A binder at this site has to satisfy a mixed surface, where exposed aromatic and aliphatic side chains lie among charges and backbone groups that need polar partners once water is displaced. The target is the divalent-cation tolerance protein CutA from Kordiimonadales, and the binder is a nanobody. Structures and effects on binding are computed, so they are presumably reasonable guesses, but none is measured.

Target sequence: MQDEDIVQIYMTTDSEDVAIHIATTLVNERLIACANLTSGTRSIYRWDGAIRLDREITIIMKTVKSSAEAAVARANELHTYEVPCIVTLDVTGGHAEYLKWVREQTVPVAVGS

Starting nanobody: EVQLVESGGGLVQPGGSLRLSCAASGSIAGAVLMAWYRQAPGKGRELVAGIDTRGSTTYADSVKGRFTISRDNAKNTLYLQMNSLRPEDTAVYYCAFYFKKRFRPENGTYWGQGTLVTVSS

Predicted starting complex, target first:
């Protein structure tokens, strides 16, 4: 995976407002190019001896490989779970101009002005 | 457990200003997001502004440039400075603090009781 390659970051949270704050912050900090938020996620998992059914928001973010670790770390810092679902998936291809746009949105701001 | 008490609401004319406070009974340093919400009559509760542990802020489009969220960790207090108030800002304003929780079923979010803001001539 080259540094300029694109990754997708998949994340869930139980609050749409937390999701919006995380996504907005990471875009503002140029750690991700964009986020897609989807309501209506039903999460099924085992906890304390029982199967649980919860509602969550799914967040799909796009960034470059070189920024992915920092984006995951920042998302975790802002997340309300101690152990959140935040995973990365490789983007193996796509619309060339869209992928170029993602790279442009994740270029760090130059130091000093 | 953290208890939150809002204050600073009241009646104000259009164009006026109010400063809301949300005092916490314990340390707010562990909250990952602190936020102000509002609920107008007949509408759902909406996020107005949020601030995180690094001081990064988010604002609803309808209040950008007019409202400022801030916090004072030493006083365990969250603030909302509301300037250039409009009649559509009339609502009950609530503060909410989001703490890390070890797992999804735990309650990590705390809400205040609300403070009424009325903007009318």
């Amino acid at each position: 995976m080259q540094d300029e390659d694109i990754v997708q970051i998949y994340m869930t949270t139980d609050s749409e407002d937390v999701a919006i704050h995380i996504a907005t912050t990471l875009v503002n900090e140029r750690l991700i190019a964009c986020a897609n938020l989807t309501s209506g996620t039903r999460s099924i998992y085992r906890w304390d001896g029982a199967i649980r059914l919860d509602r969550e928001i799914t967040i799909i973010m796009k960034t470059v490989k070189s920024s992915a670790e920092a984006a995951v770390a920042r998302a975790n810092e802002l997340h309300t779970y101690e152990v959140p679902c935040i995973v990365t998936l490789d983007v193996t291809g796509g619309h060339a101009e869209y992928l170029k746009w993602v790279r442009e949105q994740t270029v760090p701001v130059a130091v000093g002005s | 457990e953290v208890q939150l008490v809002e204050s600073g609401g009241g009646l104000v004319q259009p164009g006026g200003s109010l400063r809301l406070s949300c005092a916490a009974s314990g340390s707010i340093a562990g909250a990952v997001l602190m936020a102000w919400y509002r609920q107008a009559p007949g509408k759902g509760r909406e996020l107005v502004a949020g601030i995180d542990t690094r001081g990064s802020t988010t604002y609803a489009d309808s209040v950008k440039g007019r409202f400022t969220i801030s916090r004072d960790n030493a006083k365990n207090t969250l603030y909302l400075q509301m300037n250039s108030l409009r009649p559509e800002d009339t609502a009950v304003y609530y503060c909410a603090f989001y703490f890390k929780k070890r797992f999804r079923p735990e309650n990590g979010t705390y809400w205040g009781q609300g403070t009424l803001v009325t903007v009318s001539s």

Numbering runs sequentially along each chain. Every round edits the template, the best nanobody so far.

Round 1. In CDR3, Phe103 lies against the target's Tyr45 and Trp47. What does Phe103Tyr do?

Result: Predicted binding is essentially unchanged, and the template stays. Tyrosine keeps the Trp47 contact but leaves Tyr45, and its hydroxyl brings no apparent benefit.

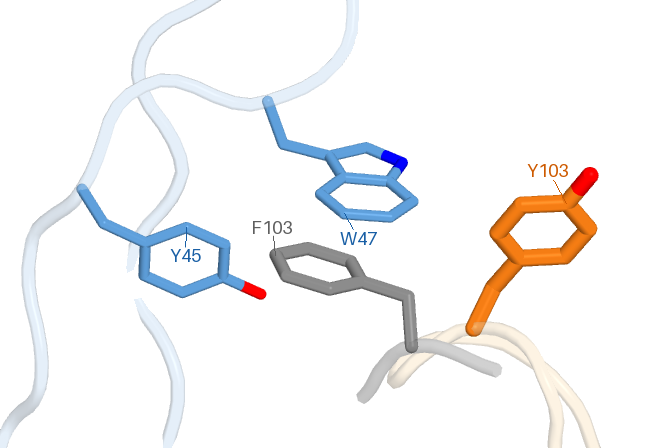
Phe103Tyr beside Tyr45 and Trp47, with the old side chain gray, the new one orange and target residues blue. Dashes in these pictures mark polar contacts in a single prediction; the text counts only contacts that most of the models share.

Round 2. CDR2's Arg54 forms a salt bridge with target Glu77 and touches the like-charged Arg74, while CDR3's Phe99 grazes target Thr80. How does Arg54His/Phe99Asn fare?

Result: The pair is predicted to impair binding severely, and no reliable complex emerges. Losing the salt bridge or the phenyl ring could be responsible.

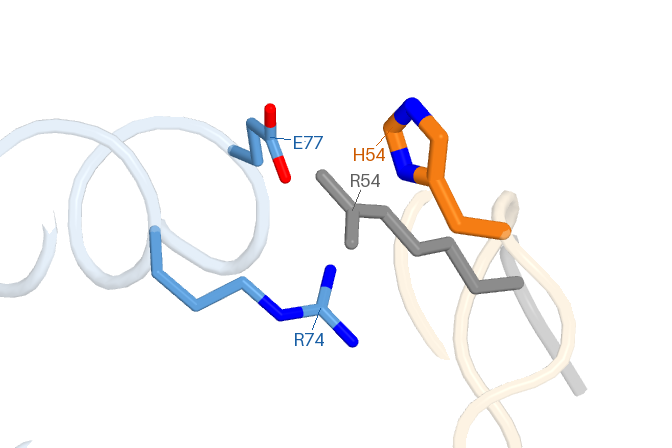
Arg54His with target Arg74 and Glu77.

Round 3. Thr58 in CDR2 hydrogen-bonds to target His21 and touches Thr24; Pro105 in CDR3 rests on target Trp47. What follows from Thr58Asp/Pro105Phe?

Result: The modelled interaction gets stronger, and this becomes the template. Asp58 keeps the His21 bond but leaves Thr24, while Phe105 meets both Trp47 and Arg52. A carboxylate can suit histidine, and a ring can cover flat side chains, so either edit may contribute.

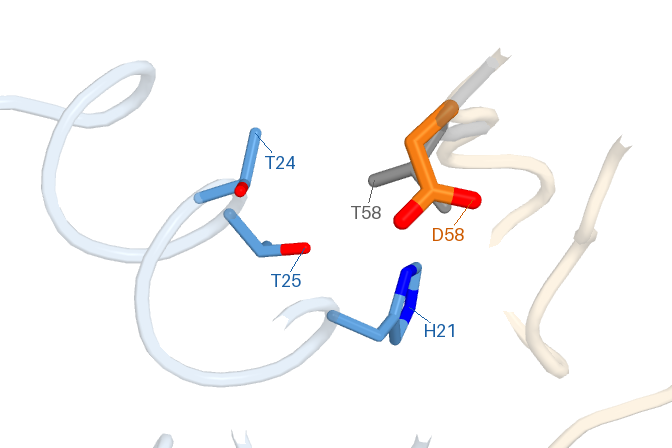
Thr58Asp with target His21, Thr24 and Thr25.

Round 4. CDR3's Lys100 hydrogen-bonds to the target backbone at Asn76, His79 and Tyr81, and Phe103 touches Trp47. What about Lys100Ala/Phe103Tyr?

Result: This is a far poorer predicted binder, with no dependable placement. Since Phe103Tyr alone was neutral on the earlier template, suspicion falls on losing the lysine, whose ammonium group suits the carbonyls at a helix end.

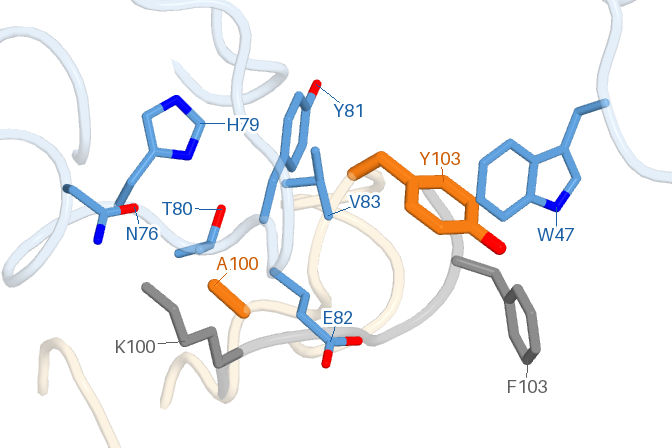
Lys100Ala/Phe103Tyr laid onto the template's pose, near target Trp47, Asn76, His79 and Tyr81.

Round 5. Phe103 still leans on target Trp47. How does Phe103Met compare?

Result: The edit is predicted to be tolerated, without displacing the template. Methionine also covers Trp47, suggesting that a sizeable nonpolar group serves as well as a ring.

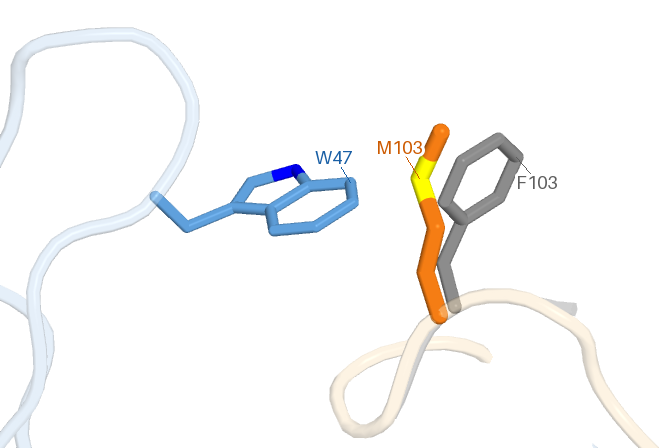
Phe103Met against target Trp47.

Round 6. What happens when Lys100Asp/Phe103Val alters both the backbone-binding lysine and the partner of target Trp47?

Result: The modelled interaction gets much weaker, and the pose becomes uncertain. Aspartate cannot donate hydrogen bonds to carbonyls and would probably repel them, although the smaller valine may also cost something.

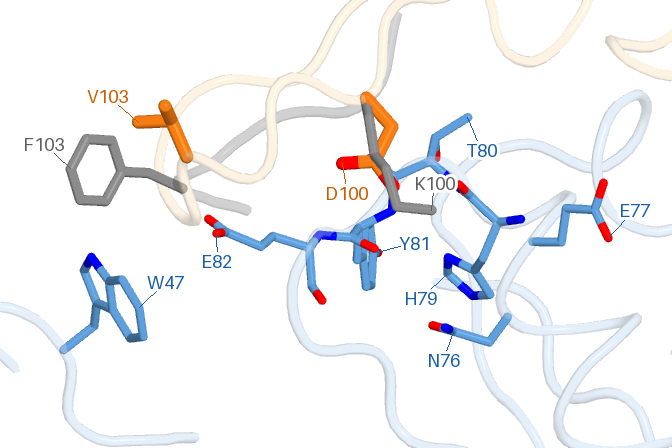
Lys100Asp/Phe103Val laid onto the template's pose, near target Trp47, Asn76, His79 and Tyr81.

Round 7. Glu106 in CDR3 has no consistent contact with the target. Does Glu106Asp matter?

Result: Predicted binding holds level, so the template is retained. Aspartate preserves the charge and likewise finds no steady partner.

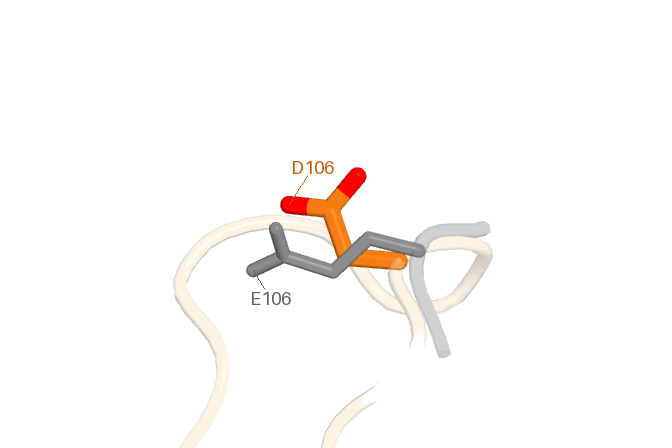
Glu106Asp, with no target residue close enough to draw.

Round 8. CDR2's Asp52 hydrogen-bonds to target His21 and touches Leu78, and CDR3's Arg104 lies on target Tyr81. What is the effect of Asp52Asn/Arg104Phe?

Result: The combination is predicted to be very damaging, leaving no trustworthy pose. Each edit removes a charge near an opposite one on the target, Arg74 and Glu56 respectively, and either loss might matter.

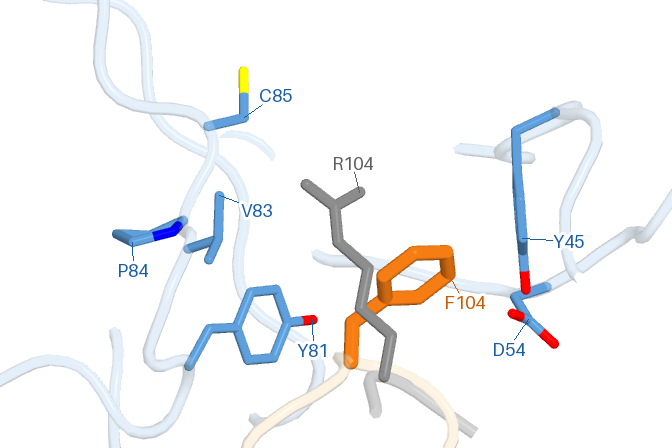
Arg104Phe near target Tyr45, Asp54 and Tyr81.

Round 9. Asp52Glu/Arg104Lys keeps the charges of those same partners of His21 and Tyr81. How does it do?

Result: It is a poorer predicted binder. Glu52 pairs with target Arg74 and Lys104 with Glu56, but both Glu52 and Asp58 lack hydrogen bonds to His21. The new salt bridges may not repay that loss, though the edits are not separated.

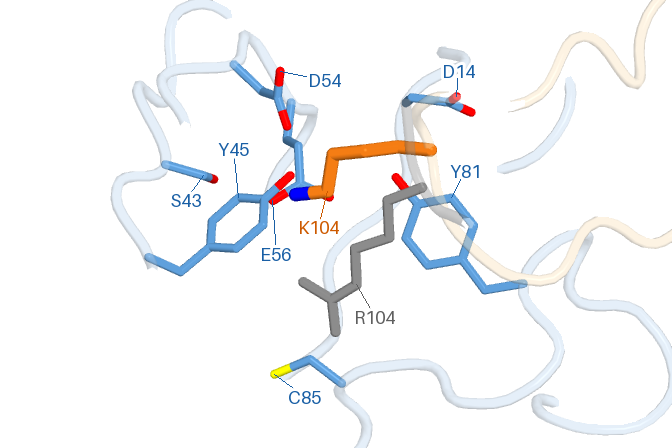
Arg104Lys near target Tyr45, Glu56 and Tyr81.

Round 10. In CDR3, Tyr98 touches target Val18, while Lys101 forms a salt bridge with Asp14 and backbone hydrogen bonds with Thr80 and Glu82. What does Tyr98Trp/Lys101Tyr bring?

Result: A large drop in predicted binding follows. Trp98 also reaches Asp17 and Thr80, and Tyr101 keeps the backbone bonds while hydrogen-bonding to Asp14 and Thr80. The lost charge pair or the added bulk may outweigh these contacts.

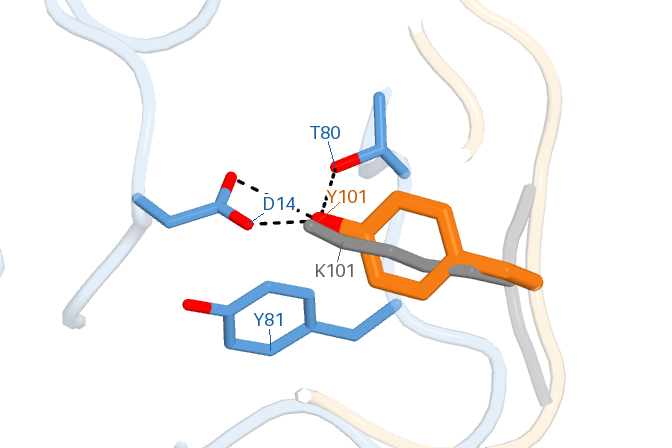
Lys101Tyr with target Asp14, Thr80 and Tyr81.

Round 11. CDR3's Arg102 brushes target Glu82, and Phe105 covers Trp47 and Arg52. Where does Arg102Leu/Phe105Pro lead?

Result: The modelled interaction gets weaker. Leu102 sits against Glu82, and proline still touches both target residues. A smaller surface at 105 or a missing positive charge beside Glu82 could explain it.

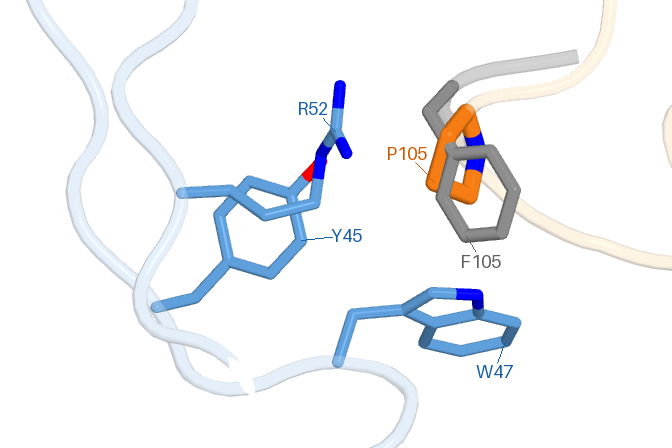
Phe105Pro with target Tyr45, Trp47 and Arg52.

Round 12. Arg54 sits between attraction to target Glu77 and repulsion from Arg74. What does Arg54Phe do?

Result: This edit alone is predicted to impair binding greatly. The ring touches Glu77 and Leu78, but the salt bridge disappears, as does Lys100's bond to Tyr81. Pairing with Glu77 seems worth more than relieving the repulsion.

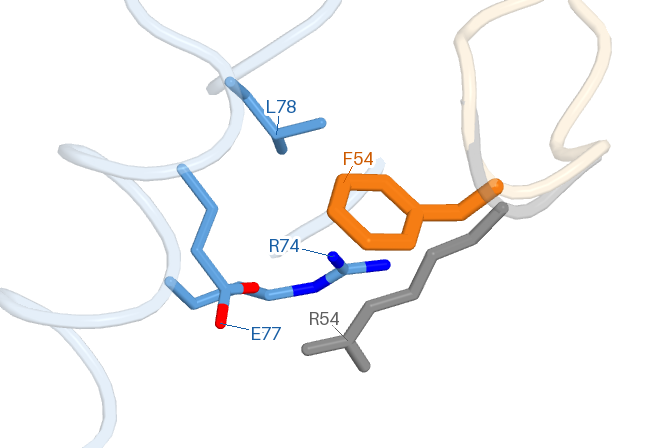
Arg54Phe with target Arg74, Glu77 and Leu78.

Round 13. Val32 in CDR1 rests against target Thr80. How does Val32Met fare?

Result: The variant is a much poorer predicted binder. Methionine still touches Thr80, so the contacts offer no explanation; perhaps compact, branched valine fits the space or supports the loop better.

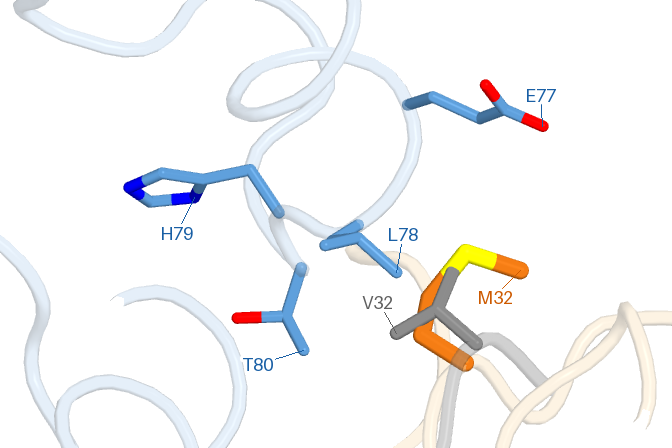
Val32Met near target Leu78, His79 and Thr80.

Round 14. Phe99 only skims target Thr80, and Arg104 contacts Tyr81. What comes of Phe99Met/Arg104Tyr?

Result: The pair is predicted to be damaging. Met99 remains marginal, while Tyr104 trades Tyr81 for Tyr45 and a hydrogen bond to the Val83 backbone. Losing a positive charge near target acids is one possible cause, altered packing at 99 another.

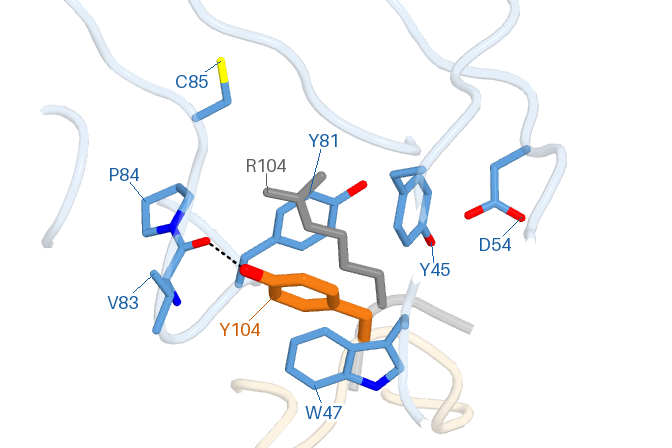
Arg104Tyr near target Tyr45, Tyr81 and Val83.

Round 15. CDR1's Leu33 contacts target Val18 and His21, and Asp52 hydrogen-bonds to that histidine. What about Leu33Val/Asp52Glu?

Result: Predicted binding falls sharply, with no convincing complex. Shortening one side chain and lengthening the other may spoil the fit around His21, but their shares are unknown.

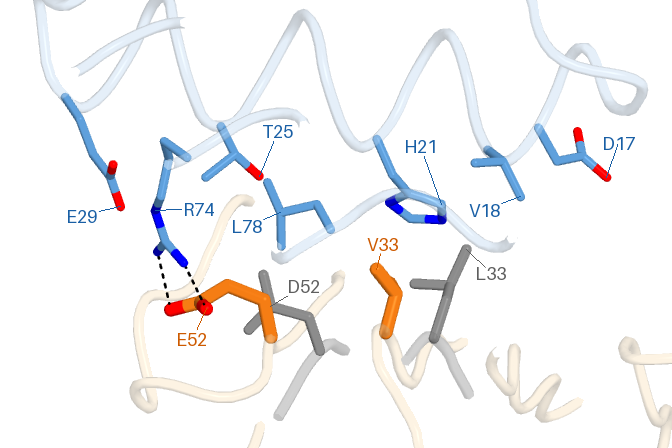
Leu33Val/Asp52Glu near target Val18, His21 and Arg74.

Round 16. Arg54 pairs with target Glu77 next to Arg74. What does the charge-preserving Arg54Lys do?

Result: The modelled interaction weakens, though less than with phenylalanine. Lysine makes the same contacts, salt bridge included, so arginine's flat, broad guanidinium group may offer something beyond charge.

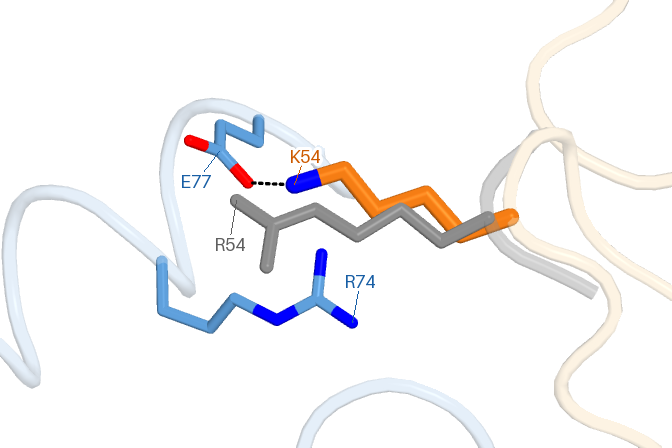
Arg54Lys with target Arg74 and Glu77.

Round 17. Ala31 in CDR1 makes no lasting target contact. What is the effect of Ala31Val?

Result: The edit is predicted to improve binding and enters the template. Val31 has no steady partner either, while Lys100 gains contact with His79 and loses its Tyr81 hydrogen bond. The contacts do not explain the gain, which might come from loop shape.

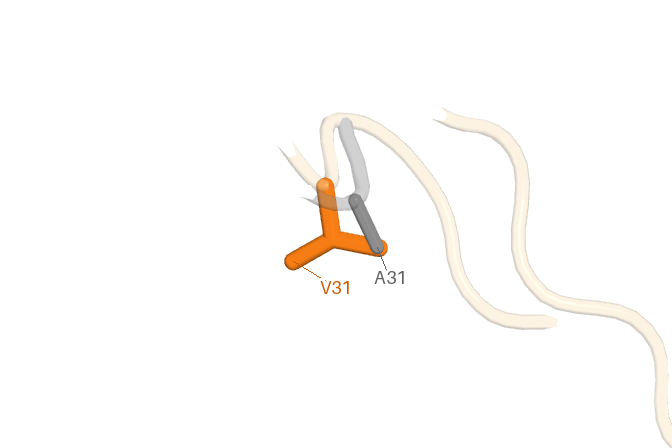
Ala31Val, with no target residue within drawing range.

Round 18. Val32 touches target Thr80, and Asp58 hydrogen-bonds to His21. How does Val32Phe/Asp58Thr compare?

Result: It is a poorer predicted binder. Phe32 adds Val18, Leu78 and His79, and Thr58 regains Thr24, but Tyr98 and Lys100 lose contact with Thr80. The ring may crowd its neighbors, or the carboxylate may be missed.

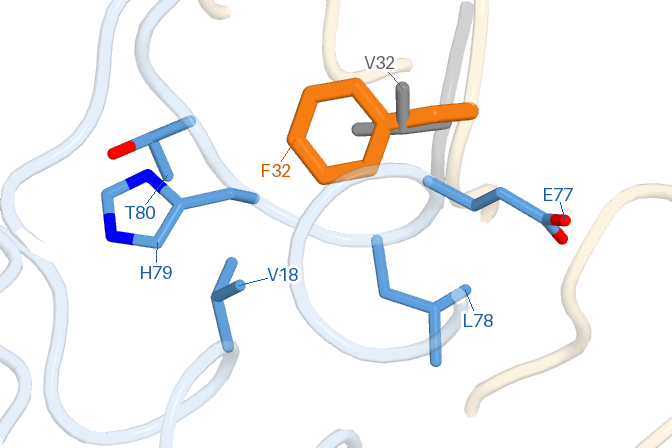
Val32Phe near target Val18, Leu78, His79 and Thr80.

The best design is the round 17 template, carrying Ala31Val/Thr58Asp/Pro105Phe. It is a far better predicted binder than the start, with a confidently modelled interface.

Final nanobody: EVQLVESGGGLVQPGGSLRLSCAASGSIAGVVLMAWYRQAPGKGRELVAGIDTRGSTDYADSVKGRFTISRDNAKNTLYLQMNSLRPEDTAVYYCAFYFKKRFRFENGTYWGQGTLVTVSS

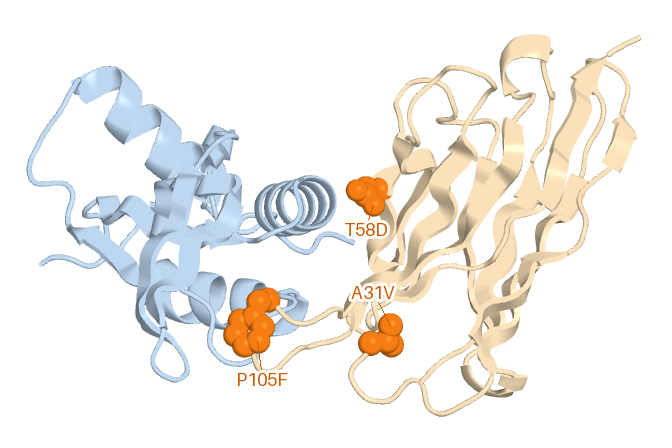
The final complex, target pale blue and nanobody pale orange, with side chains that differ from the start as orange spheres.

The predictions favor positive side chains along the target's acids and exposed backbone: Arg54 for Glu77, Lys100 for the carbonyls of Asn76 and His79, Lys101 for Asp14, and Arg104 for Glu56. Around target His21 they favor the short carboxylates of Asp52 and Asp58, with Leu33 alongside. Target Trp47 suits nonpolar cover from Phe105 and from position 103, where phenylalanine, tyrosine and methionine perform alike. CDR1 does best with valine at 31 and 32. Of these preferences, only those at 31, 32, 54 and 103 rest on single edits.

The models argue against enlarging Val32, replacing Arg54 even with lysine, or stripping CDR3 of positive charge. Extra contacts alone are a poor guide here, since several variants gain them and still lose predicted affinity.